The target was the ferric uptake regulation protein from Silvanigrellales.

Target sequence: MTTSRRSGENLPKRAHLHKIFDEYLSQLGLRQTRQRKIILDAVLSSGRHVDAETIFNEVKKIDASIGLATIYRTLKMMTDSQILVERHFGGDRASFEFADLGNEHHDHLICNQCGEIVEFFDEGLERYQDLVAKNLGFNLKNHKMELFADCLASENCNRKNLK

Starting minibinder sequence: NEYEKKLKSYLKQLEFILEDMGEDKQEYEREKDSSDKKELKKIIFLYKMLVKDYKETLKKAEKLIKKILQ

A model of the two together, with the target as the first chain:
Amino acid sequence: MTTSRRSGENLPKRAHLHKIFDEYLSQLGLRQTRQRKIILDAVLSSGRHVDAETIFNEVKKIDASIGLATIYRTLKMMTDSQILVERHFGGDRASFEFADLGNEHHDHLICNQCGEIVEFFDEGLERYQDLVAKNLGFNLKNHKMELFADCLASENCNRKNLK
Amino acid sequence: NEYEKKLKSYLKQLEFILEDMGEDKQEYEREKDSSDKKELKKIIFLYKMLVKDYKETLKKAEKLIKKILQ
Repeated sequence: MTTSRRSGENLPKRAHLHKIFDEYLSQLGLRQTRQRKIILDAVLSSGRHVDAETIFNEVKKIDASIGLATIYRTLKMMTDSQILVERHFGGDRASFEFADLGNEHHDHLICNQCGEIVEFFDEGLERYQDLVAKNLGFNLKNHKMELFADCLASENCNRKNLK
Repeated sequence: NEYEKKLKSYLKQLEFILEDMGEDKQEYEREKDSSDKKELKKIIFLYKMLVKDYKETLKKAEKLIKKILQ
């Protein structure tokens, strides 16, 4: 059965994400710093989509001495620890979104016409992915999937201009 | 006082930037021979940003030290 949800709903608990990040840092022998906590809190207070420029501007209001490099690196650590999923890194702007960390897991369907992102979960597709990995000799631990598609009502995209 | 509080913040930030540079260098050594260059590009990009932030933060700390010593 396929389920879907609007972007930004059912964000993970703040305490759970702090625990994940602390465990990641400890595993690498790294210290949790005040700067990293400020950045993490700013990310947790944002919507589902995380923009590095927006985070920098919010963090600067709290501690102006926190540089952009520290923000980018902390966002990369959050991606490496699977708190965030990278959508774009480098260039003019870096952007991310929250990963599915608890029992709630979802993939993304992206409309080629309007850019809308539909989060979905399909139990059968998940099982098939596991089977494919197992048949190749692997235990599937994680995956990231983006489907790019056109709306069925492409001339009047149902997400924006339904008739 | 406010100047001393701000200076402590800059000095702590310099300490963390140096730690981040060390971590980045270790990651570079692990990735430099990888066939996938995407991670290597990110590591180099971040190192360049860290150097820039270090220089900027150091200048701010030096300016405050001069004010405190007046």

All structures and effects on binding described here were predicted by computation, not measured.

## Mutant 1: S9T

S9T gave a predicted gain over the starting design. Ser9, in the binder's first helix, had only grazed target Ser65, whereas threonine rested against it, probably helped by its extra methyl group. The gain came despite the loss of a salt bridge between binder Asp20 and target Arg36. This mutant became the working design.

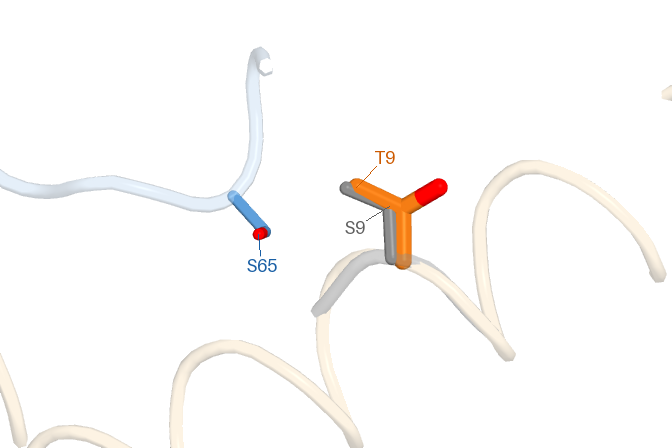
S9T beside target Ser65, with the old binder laid onto the new pose; the old side chain is gray, the new one orange and target residues blue. Throughout, dashed lines are the polar contacts of just the one model drawn; the text follows the consensus of the predictions, so the two can differ.

## Mutant 2: Q13L

Q13L was predicted to bind far worse than the working design. Gln13, in helix 1, had lain against target Ser65, but with leucine the binder could not be placed reliably. A purely hydrophobic side chain may have suited this polar spot poorly. Gln13 was kept.

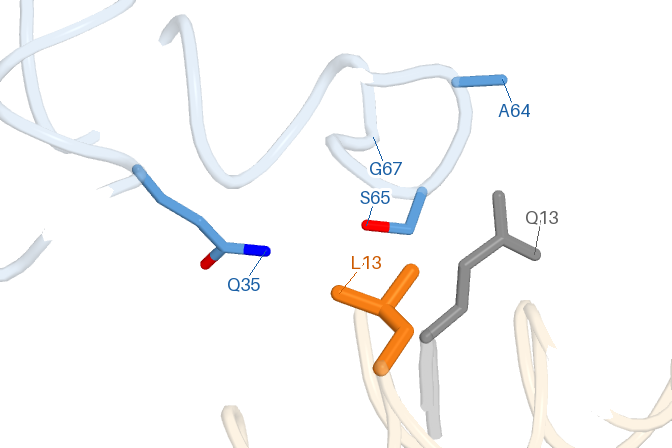
Q13L with target Gln35, Ala64, Ser65 and Gly67.

## Mutant 3: Q13L, E19D, L50D

Together, Q13L, E19D and L50D caused a large predicted loss and were discarded. In the working design, Gln13 met target Ser65, Glu19 brushed target Arg31, and Leu50, in helix 2, sat against target Ala69 and Arg73. No dependable complex emerged for the mutant. Burying a charge at position 50 could have been costly, but Q13L alone had already produced a large loss, leaving the other effects unknown.

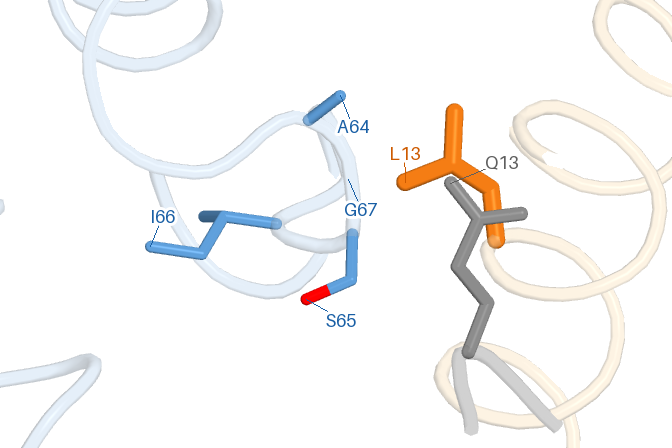
Q13L with target Ala64, Ser65, Ile66 and Gly67.

## Mutant 4: E23Y

With E23Y, predicted affinity was far lower. Glu23, in helix 1, had contacted target Leu30 and formed salt bridges with target Arg36 and Arg73. The mutant's binding mode was uncertain, but a bulky, neutral tyrosine could not replace that charge pairing, which likely explained the loss. Glu23 stayed.

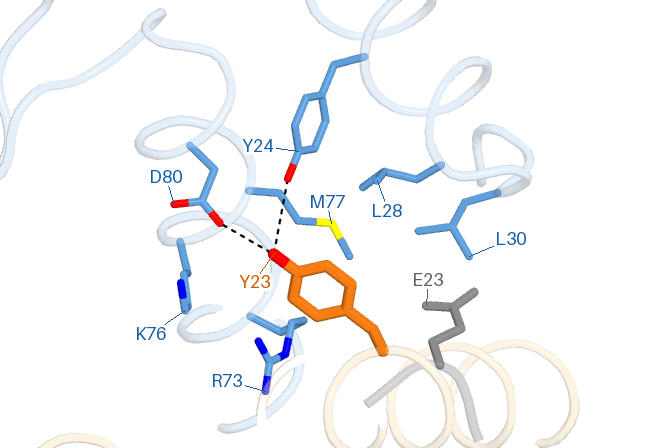
E23Y with nearby target residues, including Leu28, Leu30, Arg73 and Lys76.

## Mutant 5: K42M

K42M was predicted to be very harmful and was rejected. Lys42, in helix 2, had lain along target Lys76 and Phe89 while pairing with target Glu86. Methionine offered a long chain without the charge, and the complex became poorly defined, suggesting that the salt bridge mattered.

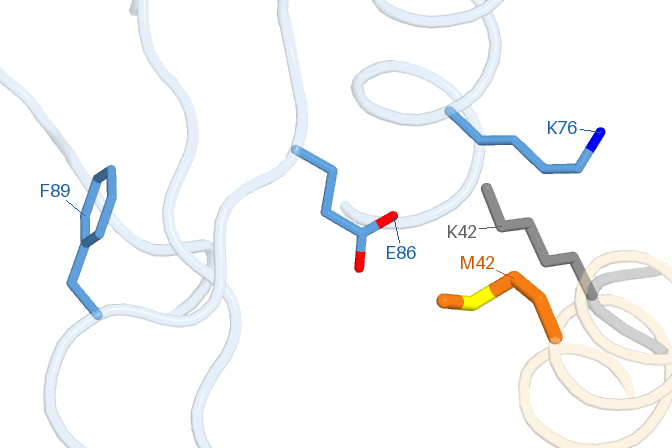
K42M with target Lys76, Glu86 and Phe89.

## Mutant 6: M49A

M49A led to a large predicted loss. Met49, in helix 2, had nestled against target Leu68, Ala69 and Tyr72. Alanine was presumably too short to cover this hydrophobic patch, although the mutant gave no trustworthy structure to confirm it. Met49 was retained.

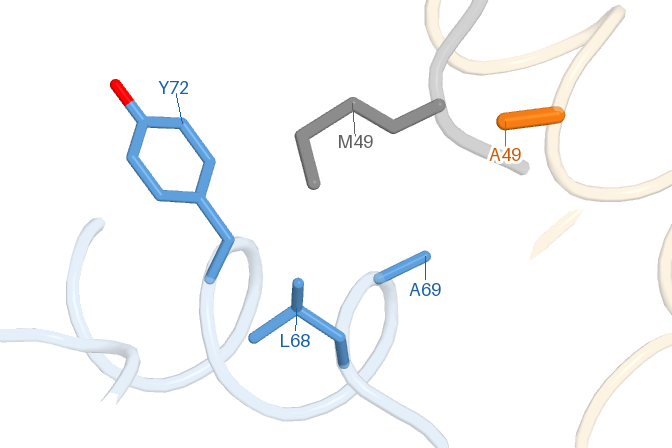
M49A with target Leu68, Ala69 and Tyr72.

## Mutant 7: F16N, D24T, L46I

The mutant carrying F16N, D24T and L46I was predicted to bind better, and all three mutations entered the working design. In helix 1, Phe16 had leaned on target Gln35 and Ser65; asparagine still met Gln35 and hydrogen-bonded to Ser65, plausibly a better match for these polar neighbours. Binder Asp24 had formed a salt bridge with target Arg73, which threonine hardly reached. In helix 2, Ile46 kept leucine's contacts with target Tyr72, Arg73 and Lys76, but not Phe89.

Elsewhere, binder Asp20 switched its salt bridge from target Arg73 to Arg36, while binder Phe45 and Leu50 lost touch with target Gly90 and Arg73, respectively. No single mutation could be credited with the gain.

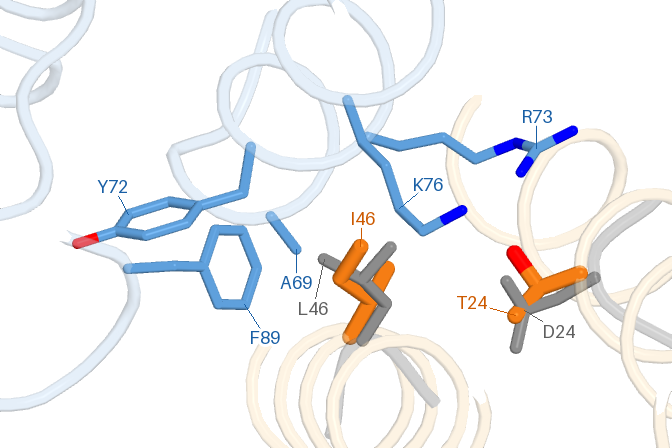
L46I and D24T with target Ala69, Tyr72, Arg73, Lys76 and Phe89.

## Mutant 8: I17T

Predicted affinity was higher with I17T, which was carried forward. Neither isoleucine nor threonine at this helix 1 position made a lasting contact with the target. Binder Asp53 newly settled against target Ala69, so the effect may have been indirect, but the contacts did not show how it arose.

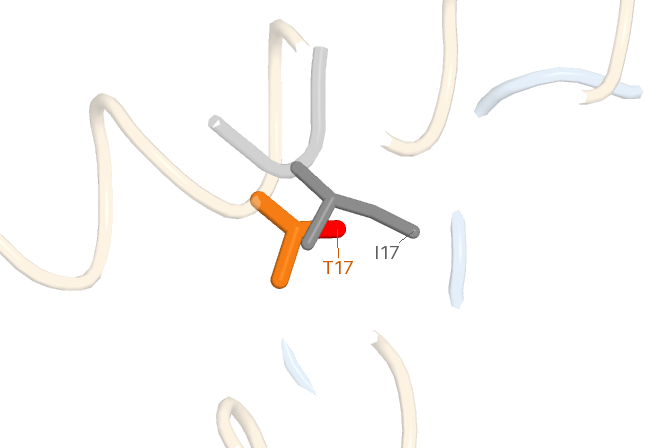
I17T, with no target residue close enough to be drawn.

## Mutant 9: Y10D

Y10D left predicted affinity about the same. Neither side chain at this helix 1 position engaged the target consistently, which probably explained why so drastic a chemical change was tolerated. The working design kept Tyr10.

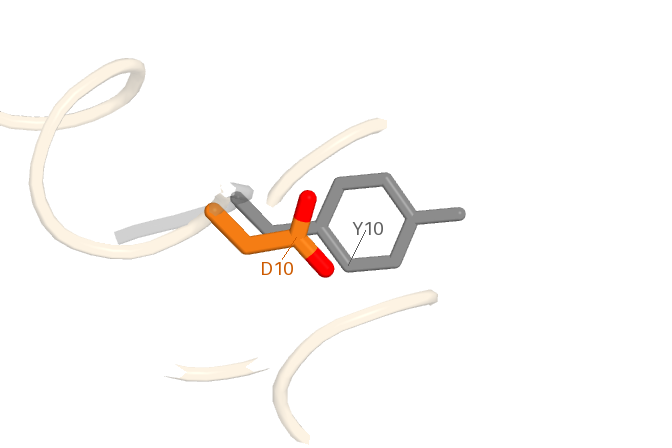
Y10D, with no target residue near enough to appear.

## Mutant 10: D53S

D53S was predicted to bind much worse and was dropped. Asp53, in helix 2, had sat against target Ala69 and hydrogen-bonded to its backbone, whereas serine only skimmed that residue. The shorter, uncharged side chain apparently could not stand in for the carboxylate, a good acceptor for backbone amide hydrogens.

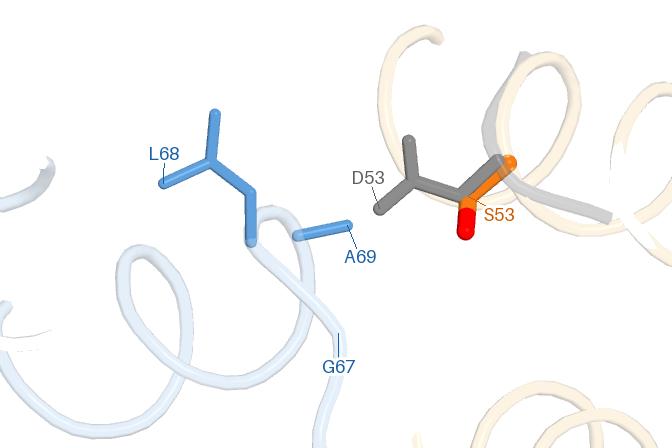
D53S with target Gly67, Leu68 and Ala69.

## Mutant 11: Q13F, E31D, L50K

Combining Q13F, E31D and L50K brought a large predicted loss, and none was kept. Beforehand, binder Gln13 had touched target Ser65, binder Glu31 in helix 1 had paired with target Lys134, and binder Leu50 had met target Ala69. The mutant had no convincing placement. A bulky ring at 13, a shorter acid at 31 or a charge facing alanine at 50 could each have contributed.

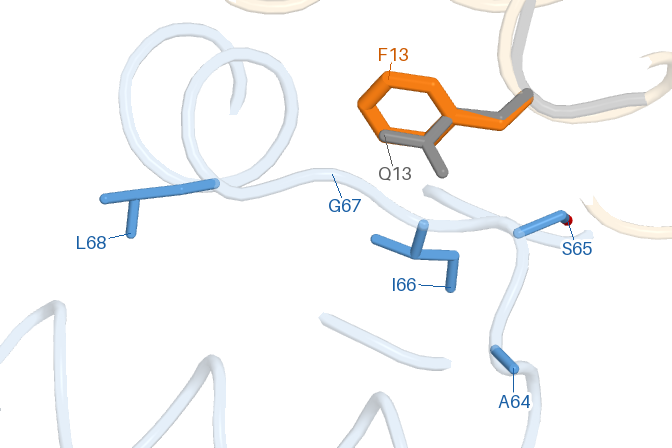
Q13F with target residues Ala64 to Leu68, the mutant laid onto the earlier design's pose.

## Mutant 12: E39D

E39D was predicted to be harmless, though no better. Like glutamate, aspartate at this helix 2 position formed a salt bridge with target Lys76 while lying near the like-charged target Asp80, so charge seemed to matter more than length. The hydrogen bond from binder Asp53 to the target Ala69 backbone disappeared without evident cost. Glu39 was retained.

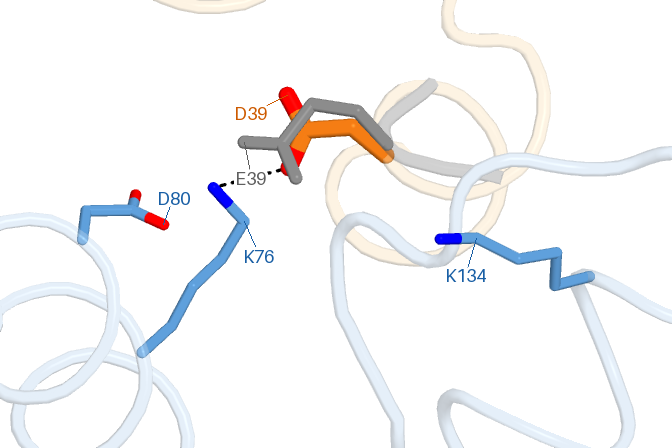
E39D with target Lys76, Asp80 and Lys134.

## Mutant 13: Q13F, E39K, D53P

With Q13F, E39K and D53P, predicted affinity was much lower, and the working design stood. The new contacts could not be established. Phenylalanine replaced the glutamine beside target Ser65, lysine reversed the charge that had paired with target Lys76, and proline removed the group bonded to the target Ala69 backbone while possibly distorting helix 2. These effects could not be separated.

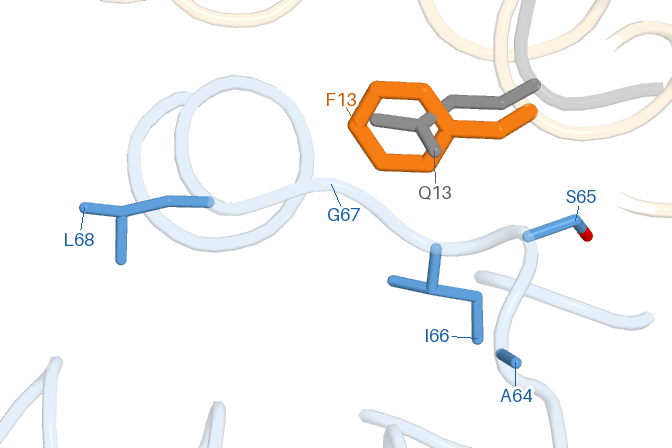
Q13F near target residues Ala64 to Leu68, with the mutant superposed on the earlier design's pose.

## Mutant 14: K12Q

K12Q made essentially no difference to predicted binding and was not adopted. Lysine and glutamine at this helix 1 position both rested on target Ser65, suggesting that the contact did not need a positive charge.

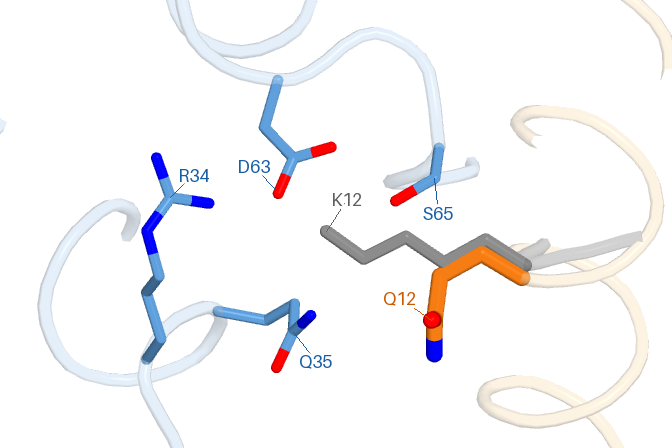
K12Q with target Arg34, Gln35, Asp63 and Ser65.

## Mutant 15: M49Y

M49Y was predicted to be strongly harmful and was set aside. Tyrosine reached target Leu68, Ala69 and Tyr72 as methionine had, but binder Asp53 lost its hydrogen bond to the target Ala69 backbone. That bond had also vanished harmlessly with E39D, so the contacts did not fully explain the result. The rigid ring may have fitted the patch less well than flexible methionine.

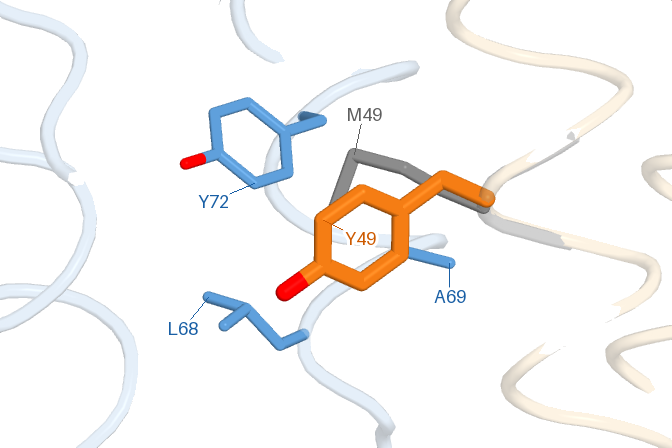
M49Y with target Leu68, Ala69 and Tyr72.

## Mutant 16: T9E

T9E produced a large predicted loss and was rejected. Binder Thr9 had fitted against target Ala64 and Ser65, whereas glutamate found no stable partner. Binder Lys12 also parted from target Ser65, and binder Asp53 lost its close packing with target Ala69. A long, charged side chain seemed ill suited to a site that had accommodated serine and threonine.

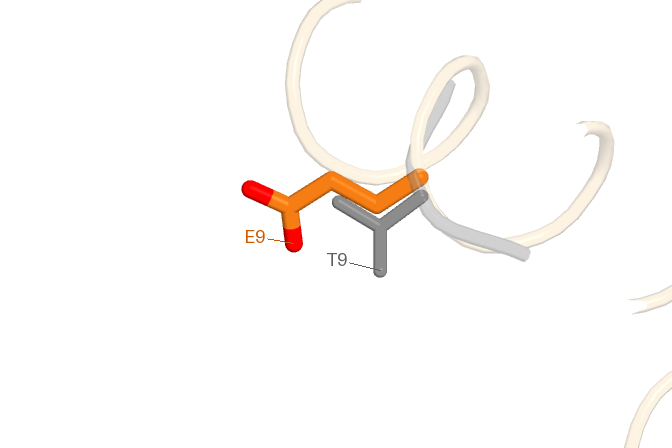
T9E, with the old binder laid onto the new pose and no target residue close enough to be drawn.

## Final design and target preferences

The best design was mutant 8, which carried S9T, F16N, I17T, D24T and L46I and was predicted to bind far better than the starting design.

Final sequence: NEYEKKLKTYLKQLENTLEDMGETKQEYEREKDSSDKKELKKIIFIYKMLVKDYKETLKKAEKLIKKILQ

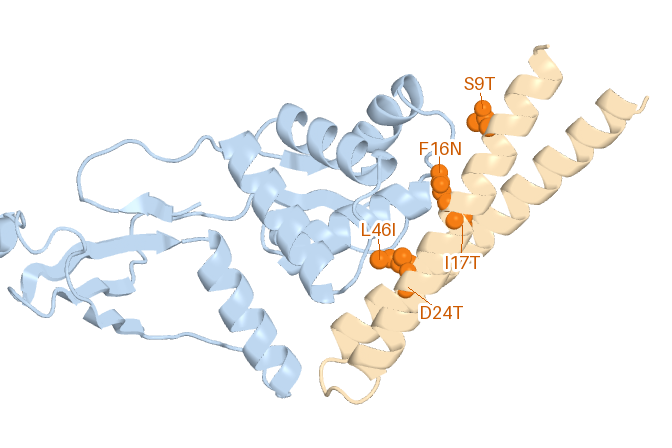
The final complex, with the target pale blue, the binder pale orange and side chains that differ from the start as orange spheres.

On binder helix 1, the predictions favored acidic residues facing the target's basic surface. Glu23, paired with target Arg36 and Arg73, had the most direct support. Binder Glu19, Asp20, Glu27 and Glu31 also formed salt bridges but were never mutated alone. Near target Gln35, Ala64 and Ser65, neutral polar side chains were favored: Thr9, Gln13 and, less certainly, Asn16. Threonine was also preferred to isoleucine at 17, despite making no steady contact.

On binder helix 2, the predictions favored a hydrophobic face of Phe45, Ile46, Met49 and Leu50 over target Leu68, Ala69, Tyr72 and Phe89. Polar anchors flanked it, with binder Lys42 pairing with target Glu86 and binder Asp53 bonding to the target Ala69 backbone. Either acid served at binder position 39, and positions 10 and 12 tolerated the changes tried.

The predictions argued against removing the binder's charge at 23, 42 or 53, replacing Met49 with a much smaller or aromatic residue, making position 13 hydrophobic, or placing glutamate at 9.